# Nanobody edits against a putative flagellar basal body rod protein

A binder at this site must satisfy a mixed surface, where short strands and loops rich in glycine and proline place nonpolar groups beside arginines and exposed backbone. Covering the former without stranding the latter is the chemical problem. The target is a putative flagellar basal body rod protein from Hyphomicrobiales, possibly a single domain of it. All structures and effects here are computed predictions, and real binding may differ.

Target sequence: MRRTRVMALADVIGIGASGLRAQVVKVATVADNTANARTPGHRKVAAETTSAPAGAGVATGLRHYISSAGTASATGSPTDMMVSGDGFFMVSDGKGNTLLTRSGNFAFDAQSGQLKNAAGYALMATPNGGGAPTPVQLTAEQASSLKVGADGTLASTDADGRSQALYRIPLATTANPDGMTPVAGDAFQPGSASGPARTFVSGQGPGTIRAGYLEDSNVDMATEMTDLVTSQASFMANFRTVRMGIEMLDVVLNMKR

Starting nanobody: EVQLVESGGGLVQPGGSLRLSCAASGRDSPIMNMAWFRQAPGQEREFVAGINWVRGSTLYADSVRGRFTNSRDNSKNTLYLQMNSLRAEDTAVYYCAAGNVIDDDISRAPEDWDYWGQGTLVTVSS

This is the structural model for those sequences.
């Protein structure tokens, strides 16, 4: 009888502790979404809970809402761009990795000669003569007159006033974008859950480049505030359960003095 | 549309060498991977060698490892296959293939490749 009740109280404390850990994860995701609510191309994260095996409480996982698009905001910068429709920019992290992103706030970096977004990833594009996509490389003169076309053409104006095509920006997509692995800076890596990523020409696939615009984050601040309030309430309920279990255990242990 | 033109095939004696070329042209889709396949009479198309066009990493069939070398010239958009120590069983039509998939794994399956050349005949006989 006493041994059975002590074991049941320990189980209650364990269940409550798993609930506390779940709420901490939920608050962390709200904090991340809130911090990035104005980050161009940001995709929100949600914590999802499921019932753990019998008597073990809850298990918590993260769900990334990568396929949910934000809205367009005009910026007027010729190197700001977004994808209208489905698709992602190809970017390089400078370490040999090709990543996918919706974050199109590219600017010329005079030190490297590359077009980098705010996360520091370099835009990849196919040189006009063909070949493999490579990080865009520009001179300062080219960058000063750079234009982006809807077909993905990066062009500059030469000394004679003629437009010179330098690169063509490809886009990429997967069968299941939500299955991609997120990496720092609102970039994503394709994997088995997303399916293979395939390149396409802007306007000849499911998406088109739109210069002079940035995609807003898909975070809804009203929803985030509701999730925060709900998480605080759940945290307090679980904390009370753990505290009650500890107090009950203490009573049982004092009966054995 | 991507077009692939193979060249460099011919007749060679056993133990000899050939260098195949595949020139890629077209801008409809960026090429991410290229490969060589071969088909002997009465056989299905067989993977020979592949290359990730962006990173330059390579994959070889076990039957050609150590004898064949893939290489590329990005300025000419051309894939090369250096075939050394050729054997009679290497006799086949060699095909160049290209794909637009962005992953590290080079597929050995012909159905996973988007673009194909016309083929070039390699005959190894004494």

Numbering is sequential along each chain, rather than by an antibody scheme. Edited residues belong to the nanobody, and the partners they contact belong to the target. Each candidate is made from and compared with the baseline, the best design so far.

## Asn100 to His and Ile102 to Tyr

In CDR3, Asn100 hydrogen-bonds to target Arg198 and Thr199, while Ile102 rests against Met90, Thr98, Ala197 and Thr199. Changing them to His and Tyr is predicted to be tolerated, without displacing the baseline. The Arg198 bond and some packing disappear, but backbone bonds to Thr199 and Ala197 survive, and new contacts with target Pro196 may compensate.

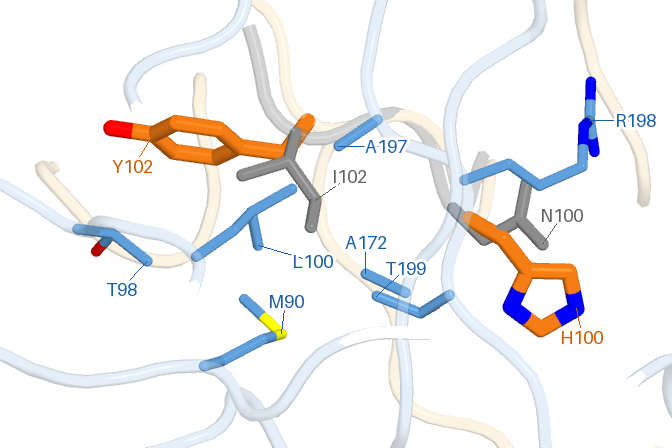
Asn100 to His and Ile102 to Tyr near target Met90, Ala197, Arg198 and Thr199, with old side chains gray, new ones orange and target residues blue. Throughout, dashed lines are the polar contacts of just the one model drawn; the text counts only contacts that most of the models share.

## Val101 to Ile

Val101 in CDR3 lies against target Arg198. With Ile, predicted affinity is essentially unchanged, and Val stays. Ile meets the same arginine, so its extra carbon apparently adds little.

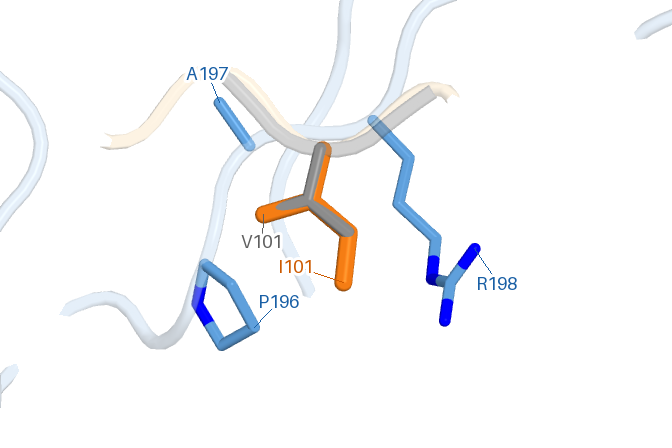
Val101 to Ile beside target Pro196, Ala197 and Arg198.

## Asn100 to Pro

Asn100 bonds to target Thr199 through both backbone and side chain. Pro is predicted to be severely damaging, and no reliable pose emerges. Unlike Asn or His, proline has no backbone NH and restricts the chain, probably disrupting the pairing with the target strand.

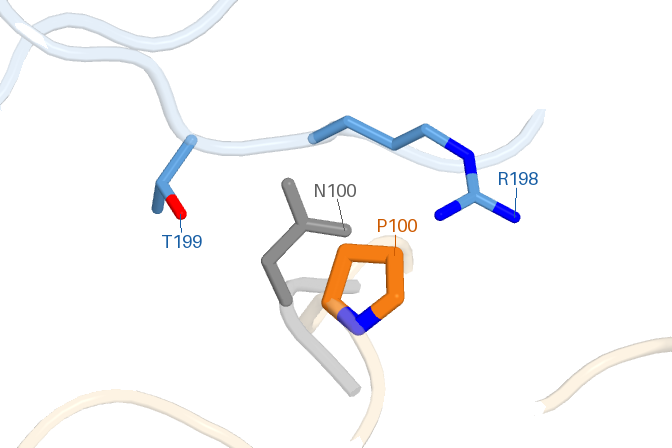
Asn100 to Pro, overlaid on the earlier pose, with target Arg198 and Thr199.

## Val54 to Ser and Asp114 to Tyr

Val54 in CDR2 grazes target Thr98, Met124, Ala132 and Pro133, and Asp114 in CDR3 forms a salt bridge with Arg198. The Ser and Tyr candidate is predicted to bind far more weakly and cannot be placed confidently. Losing the charge pair is a plausible cause, though neither edit is isolated.

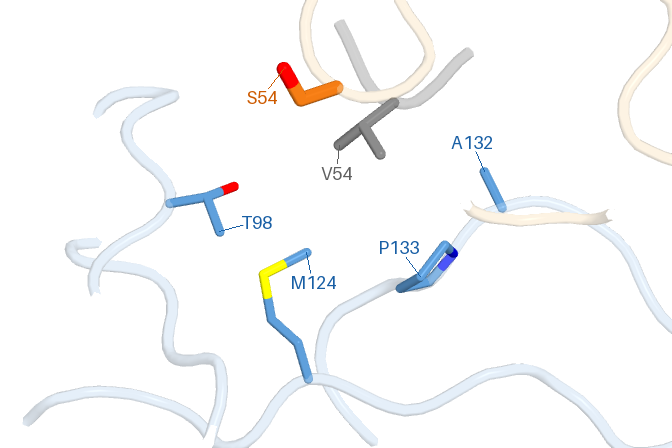
Val54 to Ser, overlaid on the earlier pose, near target Thr98, Met124, Ala132 and Pro133.

## Pro30 to Phe, Asp104 to Arg and Glu111 to Gly

Pro30 in CDR1 touches target Pro133, Pro170 and Thr199, whereas Asp104 and Glu111 in CDR3 lack stable partners. With Phe, Arg and Gly, respectively, predicted affinity rises, and all three edits enter the baseline. Phe30 spreads across Thr126, Arg168, Ile169, Pro170, Thr199, Phe200 and Val201, while the other two make no lasting contact. Broader nonpolar burial may explain the gain, but the credit cannot be divided.

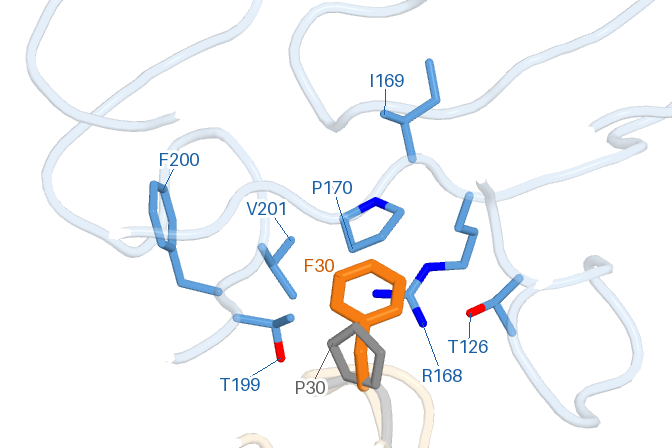
Pro30 to Phe among target Thr126, Arg168, Ile169, Pro170, Phe200 and Val201.

## Asp28 to Asn, Trp53 to Ile and Arg104 to His

Asp28 in CDR1 skims target Arg168, Val201 and Gln204, Trp53 in CDR2 leans on Ala132, and Arg104 has no regular partner. Introducing Asn, Ile and His gives a predicted loss. The contacts remain much the same and do not explain it.

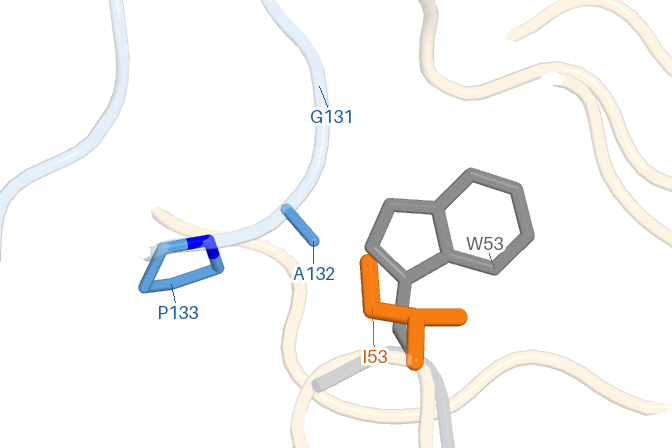
Trp53 to Ile beside target Gly131, Ala132 and Pro133.

## Phe30 to Ser

Phe30 covers the patch around target Ile169, Pro170 and Phe200. Ser is predicted to impair binding greatly, leaving no trustworthy pose. A small polar group presumably cannot cover this surface as Phe, or even the original Pro, does.

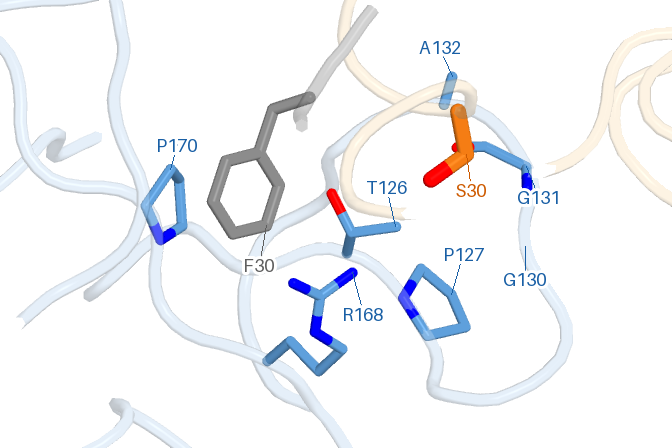
Phe30 to Ser, overlaid on the earlier pose, near target Thr126, Arg168 and Pro170.

## Asp28 to Met and Phe30 to Met

Asp28 sits at the rim near target Gln204, and Phe30 occupies the adjoining nonpolar patch. When both become Met, predicted affinity falls sharply and the pose is uncertain. A flexible chain may substitute poorly for a rigid ring, although the edit at 28 could also contribute.

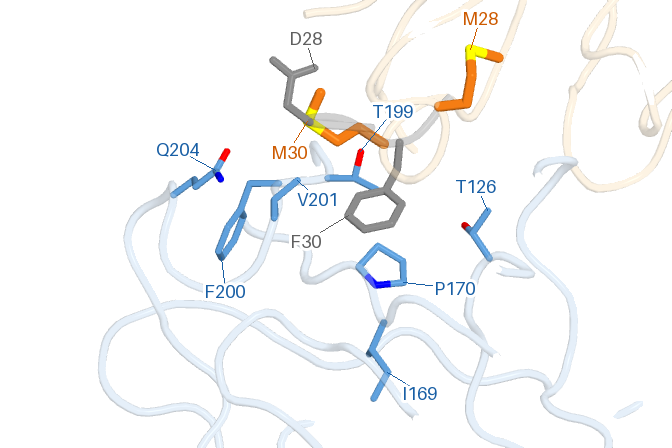
Asp28 to Met and Phe30 to Met near target Ile169, Pro170, Phe200, Val201 and Gln204.

## Asn100 to Lys and Ile102 to Phe

Asn100 and Ile102 hold CDR3 along the target strand around Arg198. Lys and Phe together bring a large predicted loss, with no dependable pose. Since an aromatic residue at 102 was tolerated earlier, a positive Lys beside Arg198 is the likelier culprit, though it is not tested alone.

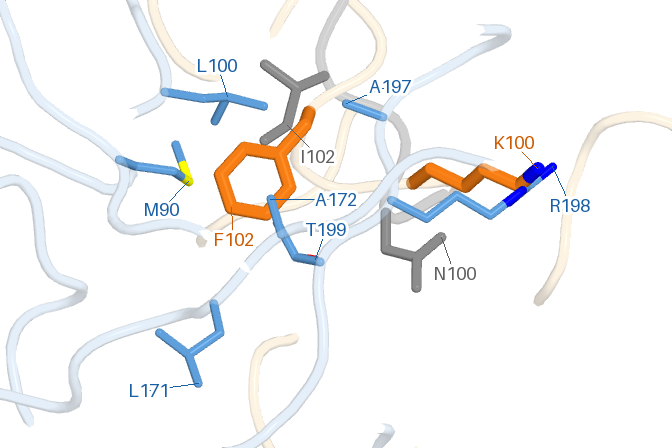
Asn100 to Lys and Ile102 to Phe, overlaid on the earlier pose, near target Met90, Ala197, Arg198 and Thr199.

## Met32 to Tyr

Met32 in CDR1 contacts target Met90, Pro133 and Thr199. Tyr is predicted to be advantageous and is carried forward. It keeps the Pro133 and Thr199 packing and adds a hydrogen bond to Thr126, suggesting that a ring with a polar tip suits this spot. Nanobody Asp103 also gains contacts with Pro190, Pro196 and the Ala197 backbone, while bonds from nanobody Asn77 to Gly131 and Asn100 to Arg198 lapse.

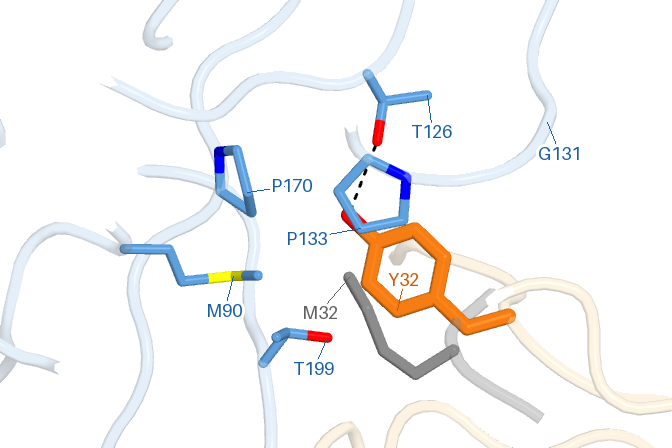
Met32 to Tyr among target Met90, Thr126, Pro133 and Thr199.

## Arg55 to Thr

Arg55 in CDR2 makes no persistent target contact. The Thr candidate is predicted to bind much more weakly. Thr also lacks a partner, but nanobody Arg104 loses a bond that it now makes in the baseline to the backbone of target Gly191. The effect may be indirect, through loop positioning.

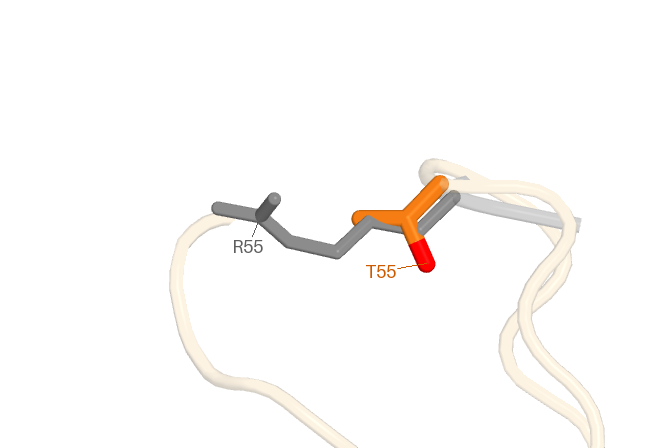
Arg55 to Thr, with no target residue close enough to draw.

## Arg55 to Thr and Ala109 to Thr

Neither Arg55 nor Ala109 in CDR3 steadily touches the target. Thr at both is predicted to be highly damaging. The bond from nanobody Arg104 to target Gly191 again disappears, so the second edit does not appear to offset the first.

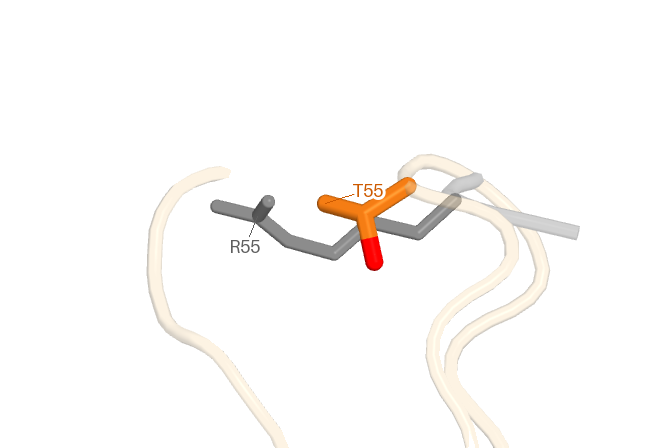
Arg55 to Thr in the double edit, with no target residue nearby.

## Arg27 to Lys

Arg27 in CDR1 hydrogen-bonds to target Asn128 and lies against Arg168 despite their like charges. Predicted affinity falls with Lys. Only the backbone bond to Arg168 remains, suggesting that arginine's flat guanidinium group and reach matter beyond its charge.

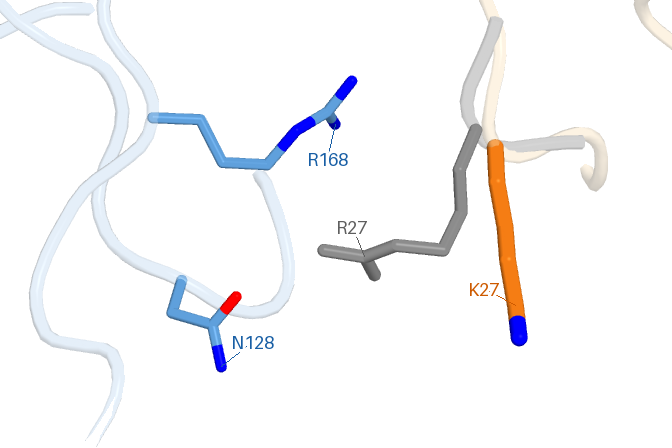
Arg27 to Lys beside target Asn128 and Arg168.

## Arg55 to Thr and Pro110 to Glu

Pro110 in CDR3, like Arg55, has no stable target partner. Combining Thr55 with Glu110 produces a large predicted loss. Neither new residue engages the target, and nanobody Arg104 releases target Gly191, as with Thr55 alone.

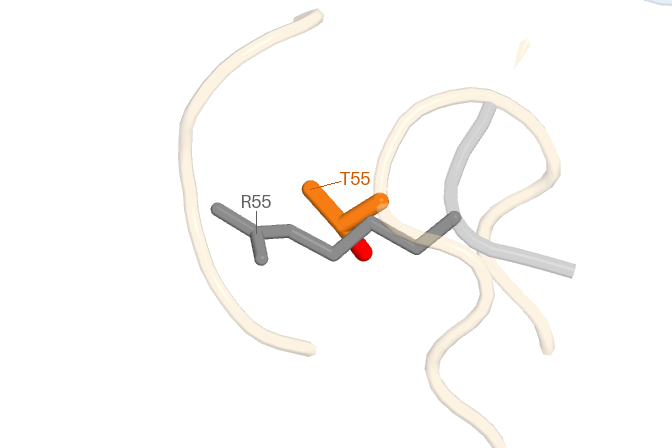
Arg55 to Thr, with no target residue within drawing range.

## Ile106 to Val and Ala109 to Thr

Ile106 and Ala109 lie in CDR3 without lasting target contacts. The Val and Thr candidate is predicted to bind more tightly and becomes the baseline. Both positions still lack partners, but nanobody Tyr32, Val54 and Ile102 gain packing against target Pro170, Thr98 and Thr199, respectively. The pair may help the loops settle.

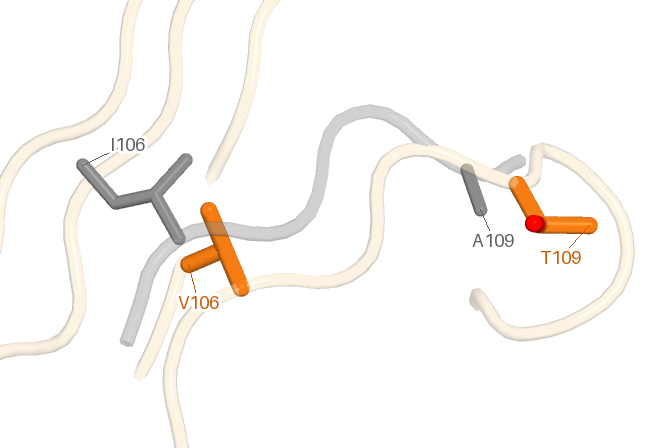
Ile106 to Val and Ala109 to Thr, with no target residue close enough to show.

## Val54 to Ile, Arg104 to Lys and Asp112 to Thr

Val54 now packs against target Thr98 and Pro133, and Arg104 bonds to the Gly191 and Gly195 backbones while resting on Pro196. Asp112 in CDR3 has no steady partner. Substituting Ile, Lys and Thr is predicted to impair binding severely, and no credible pose results. Crowding at 54 or loss of arginine's bonding pattern could be responsible.

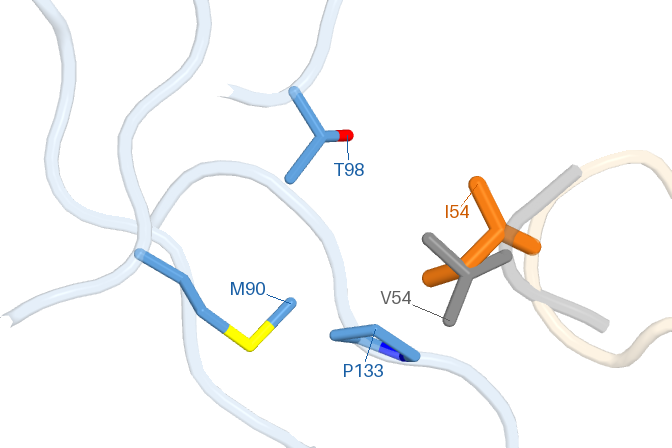
Val54 to Ile, overlaid on the earlier pose, near target Met90, Thr98 and Pro133.

## Asp28 to Tyr

Asp28 only brushes target Val201 and Gln204. Tyr gives a predicted loss. The ring finds little to touch, while nanobody Arg27 loses its Asn128 bond and its packing on Arg168. Asp may help position that neighbor.

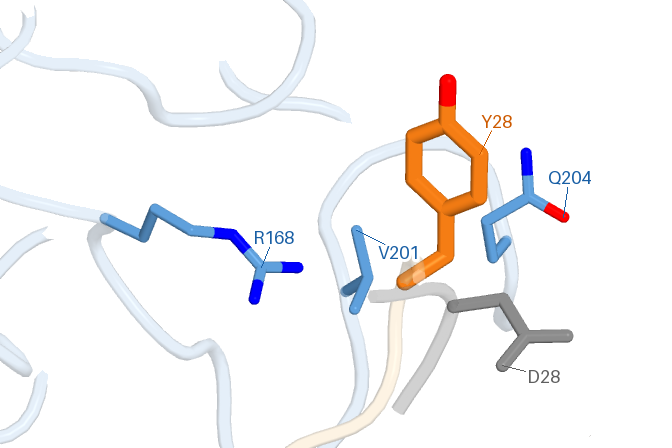
Asp28 to Tyr near target Arg168, Val201 and Gln204.

## The final design and what the target wants

The best design carries Phe30, Tyr32, Arg104, Val106, Thr109 and Gly111. It is predicted to bind far more tightly than the start, with moderate confidence in its interface.

Final nanobody: EVQLVESGGGLVQPGGSLRLSCAASGRDSFIYNMAWFRQAPGQEREFVAGINWVRGSTLYADSVRGRFTNSRDNSKNTLYLQMNSLRAEDTAVYYCAAGNVIDRDVSRTPGDWDYWGQGTLVTVSS

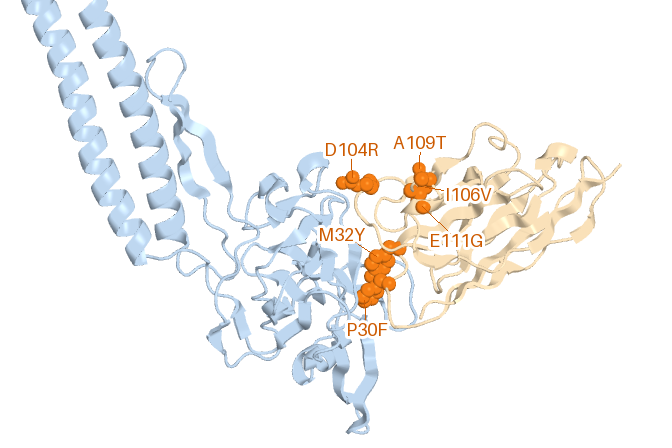
The final complex, with the target pale blue, the nanobody pale orange and side chains that differ from the start as orange spheres.

In CDR1, the predictions favor an aromatic ring at 30 over the target's Ile169, Pro170 and Phe200 patch, Tyr32 bonding to Thr126, and Arg27 reaching Asn128. In CDR3, they favor backbone pairing of positions 100 and 102 with target Thr199 and Ala197, using a neutral polar residue at 100 and nonpolar side chains at 101 and 102. Nanobody Asp114 pairs with target Arg198 and Arg104 bonds to loop backbone, though neither is tested alone.

The predictions disfavor Pro at 100, Ser at 30, Lys at 27, Tyr at 28 and Thr at 55, and more tentatively Lys at 100. Residues without direct contacts also deserve care, since edits to them can shift predicted binding in either direction.